# Editing a minibinder against aspartate racemase

The target was aspartate racemase from Sporomusaceae.

Target sequence: MITIGILGGMGPMATADLFEKIIKNTPASTDQEHLKVIVYNNPQIPSRINAIINGTESPLKELISSAKLLEKAGAEVLVMPCNTAHFWYQDIQKAVNVKLINMIENTADYVKVQKLDSTEKFMLFASVATVKTEMYQKAFLAKGLVVLTPNIEEQKIVSLAIQEAKAGRIEDNSNNKLLSEIIFKYQQMGVSAFIAGCTEIPLLFPCISGNYQLIDPTKILAQTVVNQAMKINLKSSPTDLYCNL

Starting minibinder: DAAERARAREVLNDILHKSLFDFVVFVKENDDDDDDDDDIEITLSYKVEKKGDYYYVIVNYTASKGQSAEYRFRFPKGSGRGSYTYTKTLYPPR

A model of the two together, with the target as the first chain:
């Protein structure tokens, strides 16, 4: 089995969420069947959003230092529960020999494999920095998938919801109702699923009323890294998924 | 109905995850596992059928070490996650 390293702290609750999802997605009936996991919860990593949008101190030095610390500690695969931090993915990967799984590319691959109709549309809920850098839009487009982003006013609501969630306000998040309204609007416009392109968004969605599909990159990442750490190579051969639904 | 398709896909994703998890446990328990460093190749196939007020899902797994399984799930239309029942048949290596 392979030791997992979590490059975390962006934010701490999202880091805990990934760790929990790794545990819940591990096929184990005893403690000893679970995976070794090293978590570096480093909340001192400079703001990813501010660095991209406002040109403030780059998080790169701390990201590389954290990746190297995990590698030295014995991590054999790295995962980073922060979508915005993937702006520096290539720089981090070049700095270590341990494979860093690209969360965004991993999500695009997962959605492609599920034989989703290529005419389906997805709504991205993410930080302004993730939207502006087009990381999800490009990864999905390369797979023939359509990604929409909120308008300016809707993006403000998403951004405030993320900020409150990072501050620990989940059930009492003042934007939960407004997010529900945005979801309903885009469902009426034919959106099939919503991408939680910020790692705090999956924390909110149990509190957001409605009947919608959430694509949770954190859960998908947890499944992928567990399979890799357990040396499971899954091949899918679905015979007729969409014709039957 | 887009909302109904979204509900059904969420349940389907849970079904596929649950059955894979159960199958991997079965593969590990039925492996002469002095050799737990080996990669496990698993092939998945499934079929979904809508019939009356229900969805029926048949999931088939084969492992490179010879184990196989069939999982048969059923869940009502309009239901949420965890709303399914199922049976399974597990086959050790031949």
């Amino acid at each position: 089995m392979i030791t997992i390293g979590i490059l975390g702290g962006m934010g701490p609750m999202a880091t805990a969420d990934l760790f929990e999802k790794i545990i819940k997605n591990t096929p184990a009936s005893t403690d000893q069947e679970h995976l070794k996991v090293i978590v570096y919860n480093n909340p001192q990593i400079p703001s990813r959003i501010n660095a991209i949008i406002n040109g403030t101190e780059s998080p790169l030095k701390e990201l590389i230092s954290s990746a190297k610390l995990l590698e030295k500690a014995g991590a054999e695969v790295l995962v980073m529960p922060c979508n915005t931090a993937h702006f520096w993915y290539q720089d981090i990967q070049k700095a270590v020999n341990v494979k860093l799984i690209n969360m965004i590319e991993n999500t695009a691959d997962y959605v492609k494999v599920q034989k989703l109709d290529s005419t389906e549309k997805f709504m991205l809920f993410a930080s302004v920095a993730t939207v502006k850098t087009e990381m999800y839009q490009k990864a999905f487009l390369a797979k023939g998938l359509v990604v929409l982003t909120p308008n300016i006013e809707e993006q403000k609501i998403v951004s405030l919801a993320i900020q409150e969630a990072k501050a620990g306000r989940i059930e009492d998040n003042s934007n939960n109702k407004l997010l529900s309204e945005i979801i309903f609007k885009y469902q009426q416009m034919g959106v099939s699923a919503f991408i939680a392109g910020c790692t705090e968004i999956p924390l909110l969605f149990p509190c957001i009323s409605g009947n919608y599909q959430l694509i949770d990159p954190t859960k998908i990442l947890a499944q992928t890294v567990v399979n890799q750490a357990m040396k499971i190579n899954l091949k899918s051969s679905p015979t007729d998924l969409y014709c039957n639904l | 109905d887009a909302a109904e398709r979204a509900r059904a896909r969420e349940v389907l994703n849970d079904i596929l995850h649950k059955s894979l998890f159960d199958f991997v446990v079965f593969v590990k328990e039925n492996d002469d596992d002095d050799d737990d460093d080996d990669d496990i190749e698993i092939t998945l196939s499934y079929k979904v059928e809508k019939k009356g007020d229900y969805y029926y899902v048949i999931v088939n797994y084969t492992a490179s070490k010879g184990q196989s399984a069939e999982y048969r799930f059923r869940f009502p239309k309009g239901s949420g996650r965890g709303s399914y029942t199922y049976t399974k048949t597990l086959y050790p290596p031949r």

All structures here were computed, and each change in binding is a model's judgment of the interface rather than a measurement.

## R7L, R9Q and F21M

The first candidate combined R7L, R9Q and F21M in the binder's first helix, and it outperformed the starting design in silico. The start had no reliable placement on the target, so there were no old contacts to compare. Now L7 rested against target N211 and M21 against target P27. Q9 lay along target L116 and Q213 and hydrogen-bonded to the backbone of Q114 and L116, a role that suits glutamine's neutral amide. No edit could be credited alone, and all three entered the baseline.

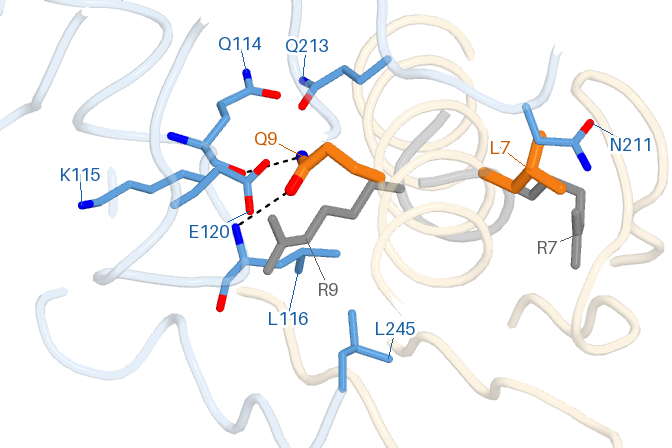
R9Q and R7L near target Q114, L116, N211 and Q213, with old side chains gray, new ones orange and target residues blue. These views use one predicted model apiece and draw its polar contacts as dashes; the text follows the consensus of the predictions, so the two can differ.

## L20A, K28R and E41K

Together, L20A, K28R and E41K were predicted to destabilize the complex, and the binder lost its defined position. On the helix, L20 had touched target L234 and K28 target M230. On the first strand, E41 had made a hydrogen bond to target N233 and a salt bridge with K235. Alanine offers less hydrophobic surface and lysine reverses the charge, so either may have hurt. The baseline was kept.

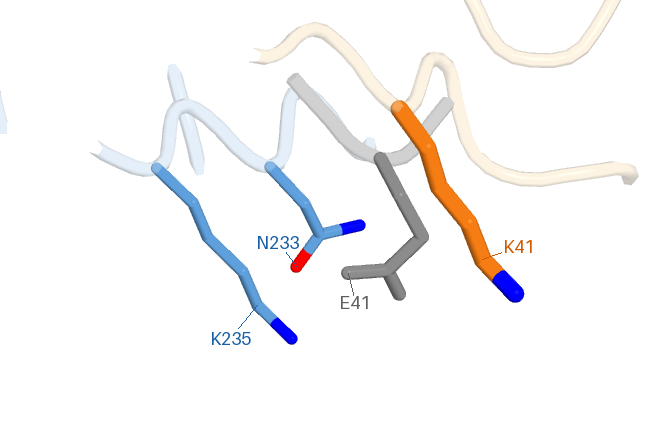
E41K beside target N233 and K235.

## L16I, K28R and E41P

A candidate with L16I, K28R and E41P underperformed in silico and was dropped. The model could not place it with confidence. Binder L16 had only grazed target Q114, making E41P a likelier suspect: proline gives up the side-chain bond to target N233 and fits poorly in a strand.

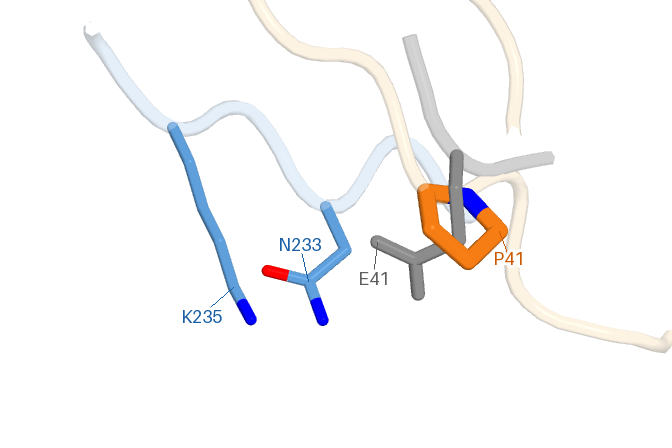
E41P with target N233 and K235.

## L7D, A8W and D39S

L7D, A8W and D39S were predicted to destabilize the complex severely. No dependable arrangement remained, and the edits were discarded. Aspartate put a charge where leucine had met target N211, tryptophan added bulk where alanine had skimmed target L116 and L245, and serine shortened a loop residue that had hydrogen-bonded to target N233. Any of these could have contributed.

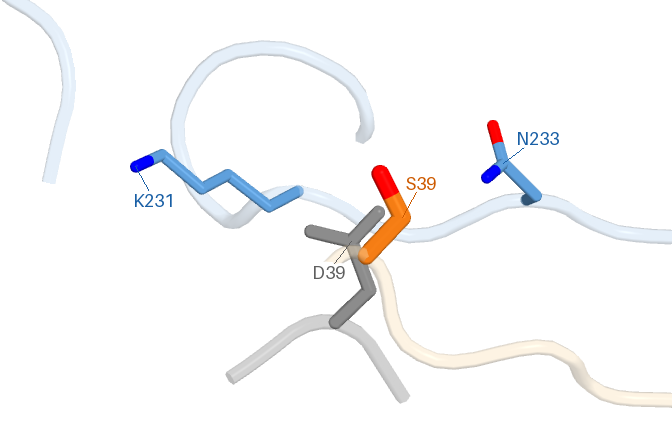
D39S near target K231 and N233.

## L7Q

On its own, L7Q performed on a par with the baseline in silico. Glutamine leaned on target N211 as leucine had, suggesting that this contact did not require a hydrophobic side chain. L7 stayed.

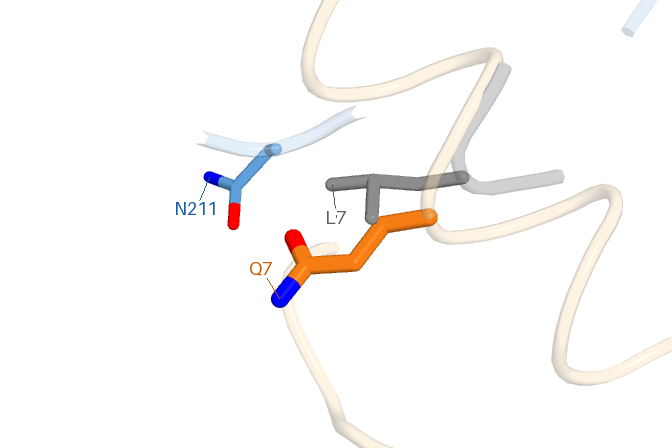
L7Q next to target N211.

## Q9D, H17N and K50Y

The combination of Q9D, H17N and K50Y underperformed badly in silico, leaving the binder's placement uncertain. Aspartate is shorter than Q9 and normally cannot donate a hydrogen bond, which may have cost the links to the target backbone at Q114 and L116. Asparagine removed the H17 ring, which had bonded to target N25 and touched Q223. Binder K50 had merely brushed target N244. None of the edits was kept.

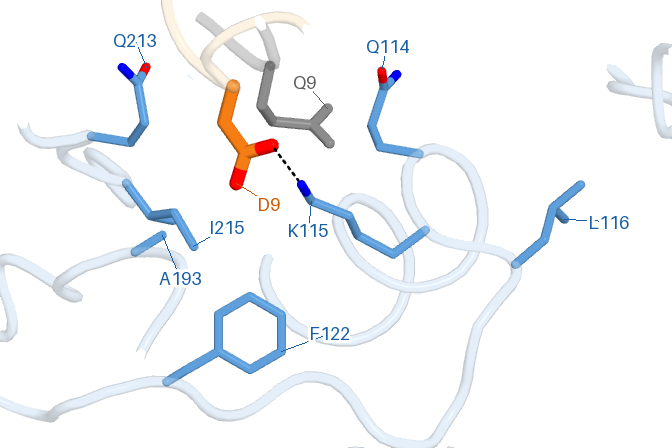
Q9D among target Q114, K115, L116 and Q213.

## M21H, K28W and D37E

With M21H, K28W and D37E, the complex was predicted to be far less stable, and the model found no convincing fit. Rigid rings replaced the flexible chains that had met target P27 and M230, and perhaps fitted those surfaces poorly. In the binder's loop, glutamate kept the charge of D37 but changed its reach toward its salt-bridge partner, target K231. The baseline stood.

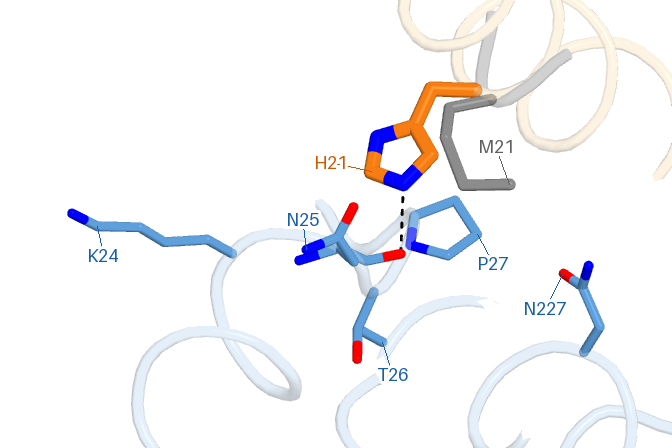
M21H near target N25, T26 and P27.

## L44R

The single edit L44R was predicted to stabilize the complex. L44, on the binder's first strand, had contributed only backbone hydrogen bonds, to target K235 and S237. Arginine kept these, lay against target L234 and S236, and hydrogen-bonded to Q114 and S236. Its long chain and polar tip probably explained the gain by linking the target's strand to its neighboring helix.

Elsewhere, binder N13 gained a hydrogen bond to target Q114. Binder E41 lost its salt bridge with target K235, so that pairing appeared dispensable. This candidate became the baseline.

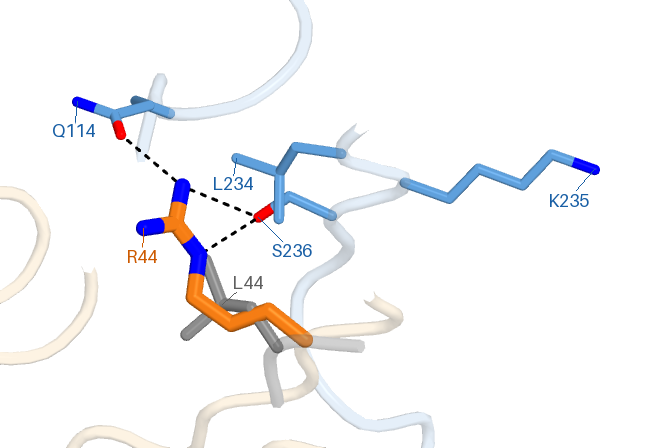
L44R with target Q114, L234, K235 and S236.

## R5Q, L7M and E10R

R5Q, L7M and E10R left predicted stability about the same. Q5 lost arginine's salt bridge with target D117, M7 made no lasting contact, and R10 just reached target Y212 where glutamate had rested on Q213. Binder Q9 also lost its bonds to the target backbone. New hydrogen bonds from binder N13 to target Y110 and Q223, and a contact between binder M21 and target M230, may have compensated. The edits were not adopted.

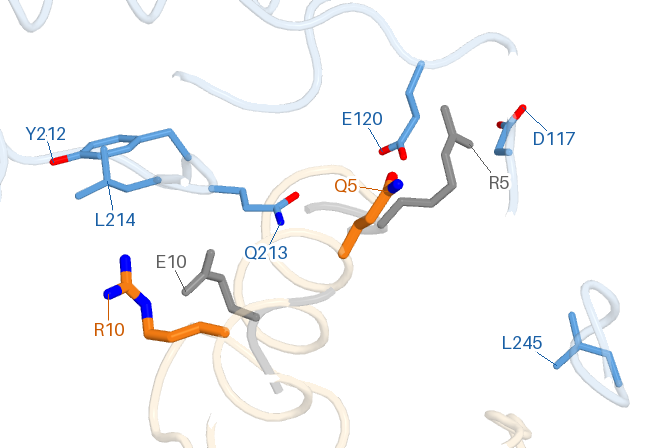
E10R and R5Q near target D117, Y212, Q213 and L245.

## A3D, L12W and L20F

A candidate carrying A3D, L12W and L20F roughly matched the baseline in silico. Binder position 3 remained peripheral, and W12 met target L116 as leucine had. The larger F20 extended from target L234 to N227 and I232. However, the salt bridge from binder R5 to target D117 disappeared, as did the bond from binder Q9 to the backbone of target L116, possibly offsetting the added contact. The baseline was unchanged.

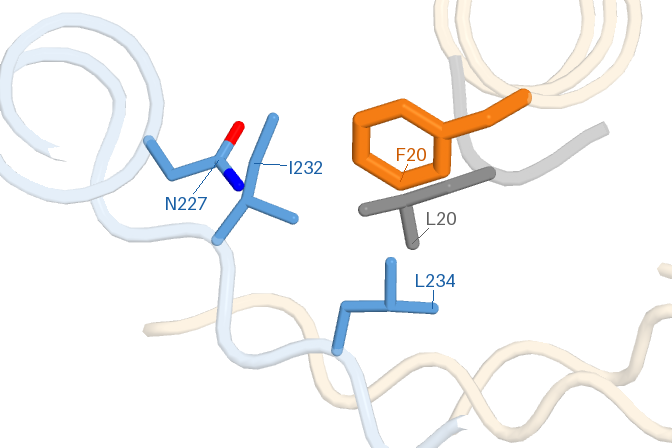
L20F beside target N227, I232 and L234.

## Q9T, M21R and E41Q

Q9T, M21R and E41Q underperformed in silico and were set aside. R21 added a hydrogen bond to the backbone of target K24 and touched N25 and T26 as well as P27. But the shorter T9 retained only its contact with target Q213, and Q41 no longer hydrogen-bonded to target N233. Binder L12, N13 and L16 also lost contacts with target L116 or Q114. A looser hold on that region plausibly outweighed what arginine added.

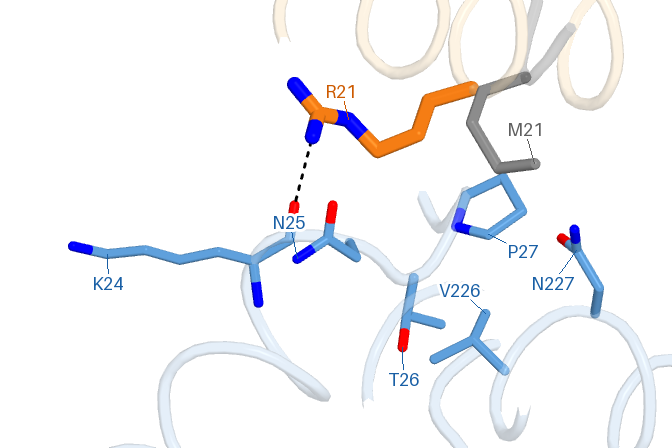
M21R alongside target K24, N25, T26 and P27.

## H17W, T43E and Y46W

In silico, H17W, T43E and Y46W outperformed the baseline by a wide margin. On the helix, W17 kept histidine's hydrogen bond to target N25 and its contact with Q223, while spreading onto V226 and N227. On the strand, W46 gave up tyrosine's bond to the backbone of target V113 but added contact with Q114 and L116. It still lay over target S237 and P238 and paired with the backbone of S237 and T239.

E43, like threonine, hardly reached target K235. The broad tryptophan rings therefore probably supplied the gain by burying more surface, although neither was tested alone. All three edits joined the baseline.

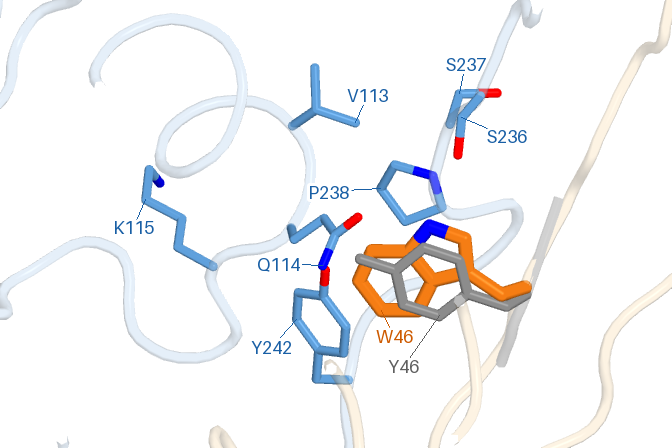
Y46W near target V113, Q114, S237 and P238.

## I42V

I42V made no appreciable difference in silico. Valine, also branched and well suited to strands, preserved the contacts with target I232 and L234 and the backbone bonds to N233 and K235. I42 was retained.

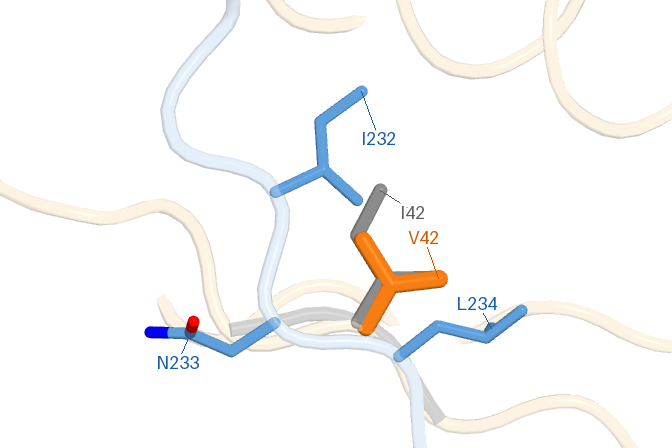
I42V against target I232, N233 and L234.

## N13D, K28R and I42V

Predicted stability held roughly steady with N13D, K28R and I42V, which were not carried forward. D13 kept asparagine's contacts with target Y110 and Q114 and added a hydrogen bond to Q213. R28 bonded to the backbone of target M230, where lysine had simply rested against that residue. Meanwhile, V42 lost touch with target I232, and binder L16 with target Q114. Since K28R was tolerated here, its companion edits more likely caused the earlier setbacks.

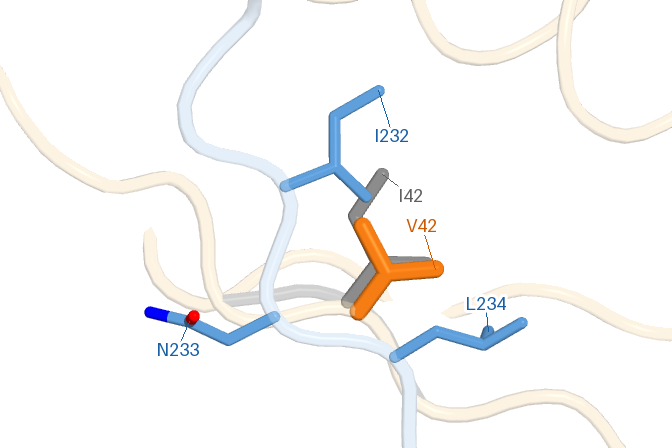
I42V with target I232, N233 and L234.

## A6Y, Q9I and M21E

A6Y, Q9I and M21E were predicted to destabilize the complex sharply and were rejected. Binder A6 had nestled against target S192, Y212 and Q213, whereas the bulky tyrosine met L116 instead. I9 lost the bonds to the backbone of target Q114 and L116 and lay against A193, Q213 and I215. E21 made only glancing contact with target N25 and P27. Binder A2 and L7 lost their contacts too, and R5 switched from target D117 to E120, suggesting that the start of the helix had shifted.

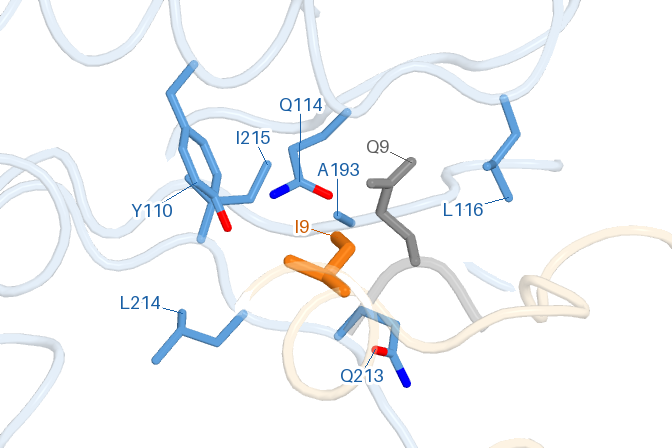
Q9I among target Q114, L116, A193, Q213 and I215.

## The resulting design

The best design carried R7L, R9Q, H17W, F21M, T43E, L44R and Y46W. It far outperformed the start in silico, with a confidently modelled interface.

Final sequence: DAAERALAQEVLNDILWKSLMDFVVFVKENDDDDDDDDDIEIERSWKVEKKGDYYYVIVNYTASKGQSAEYRFRFPKGSGRGSYTYTKTLYPPR

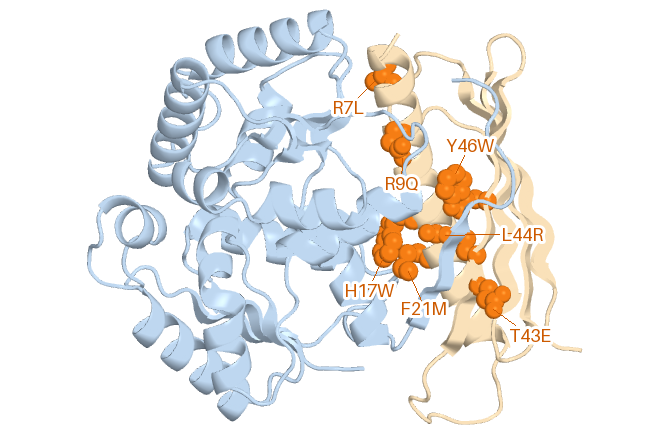
The final complex, with the target pale blue, the binder pale orange and side chains that differ from the start as orange spheres.

## What this target wants from a binder

The predictions favored a binder strand, residues 40 to 46, paired backbone to backbone with the target between K231 and T239, and a helix lying alongside. The clearest side-chain preference was a long hydrogen-bond donor at binder position 44, where arginine reached target Q114 and S236. The largest gain over a placed baseline came with broad aromatic rings at binder 17, facing target N25 and V226, and at 46, facing L116 and P238.

The model also seemed to prefer glutamine at binder 9 for the target backbone at Q114 and L116, a small residue at 6, methionine at 21 against target P27, and glutamate at 41 beside target N233. Every candidate that replaced these fared worse, although always with other edits present. Hydrophobic residues suited binder 20 and 42 near target L234, with some freedom in size, while position 7 accepted leucine, glutamine or methionine.

The predictions argued against bulk at binder 6, shorter side chains at 9, charge at 21, and proline or lysine at 41. Extra contacts in one place brought no predicted benefit when they came with a looser hold around target Q114 and L116.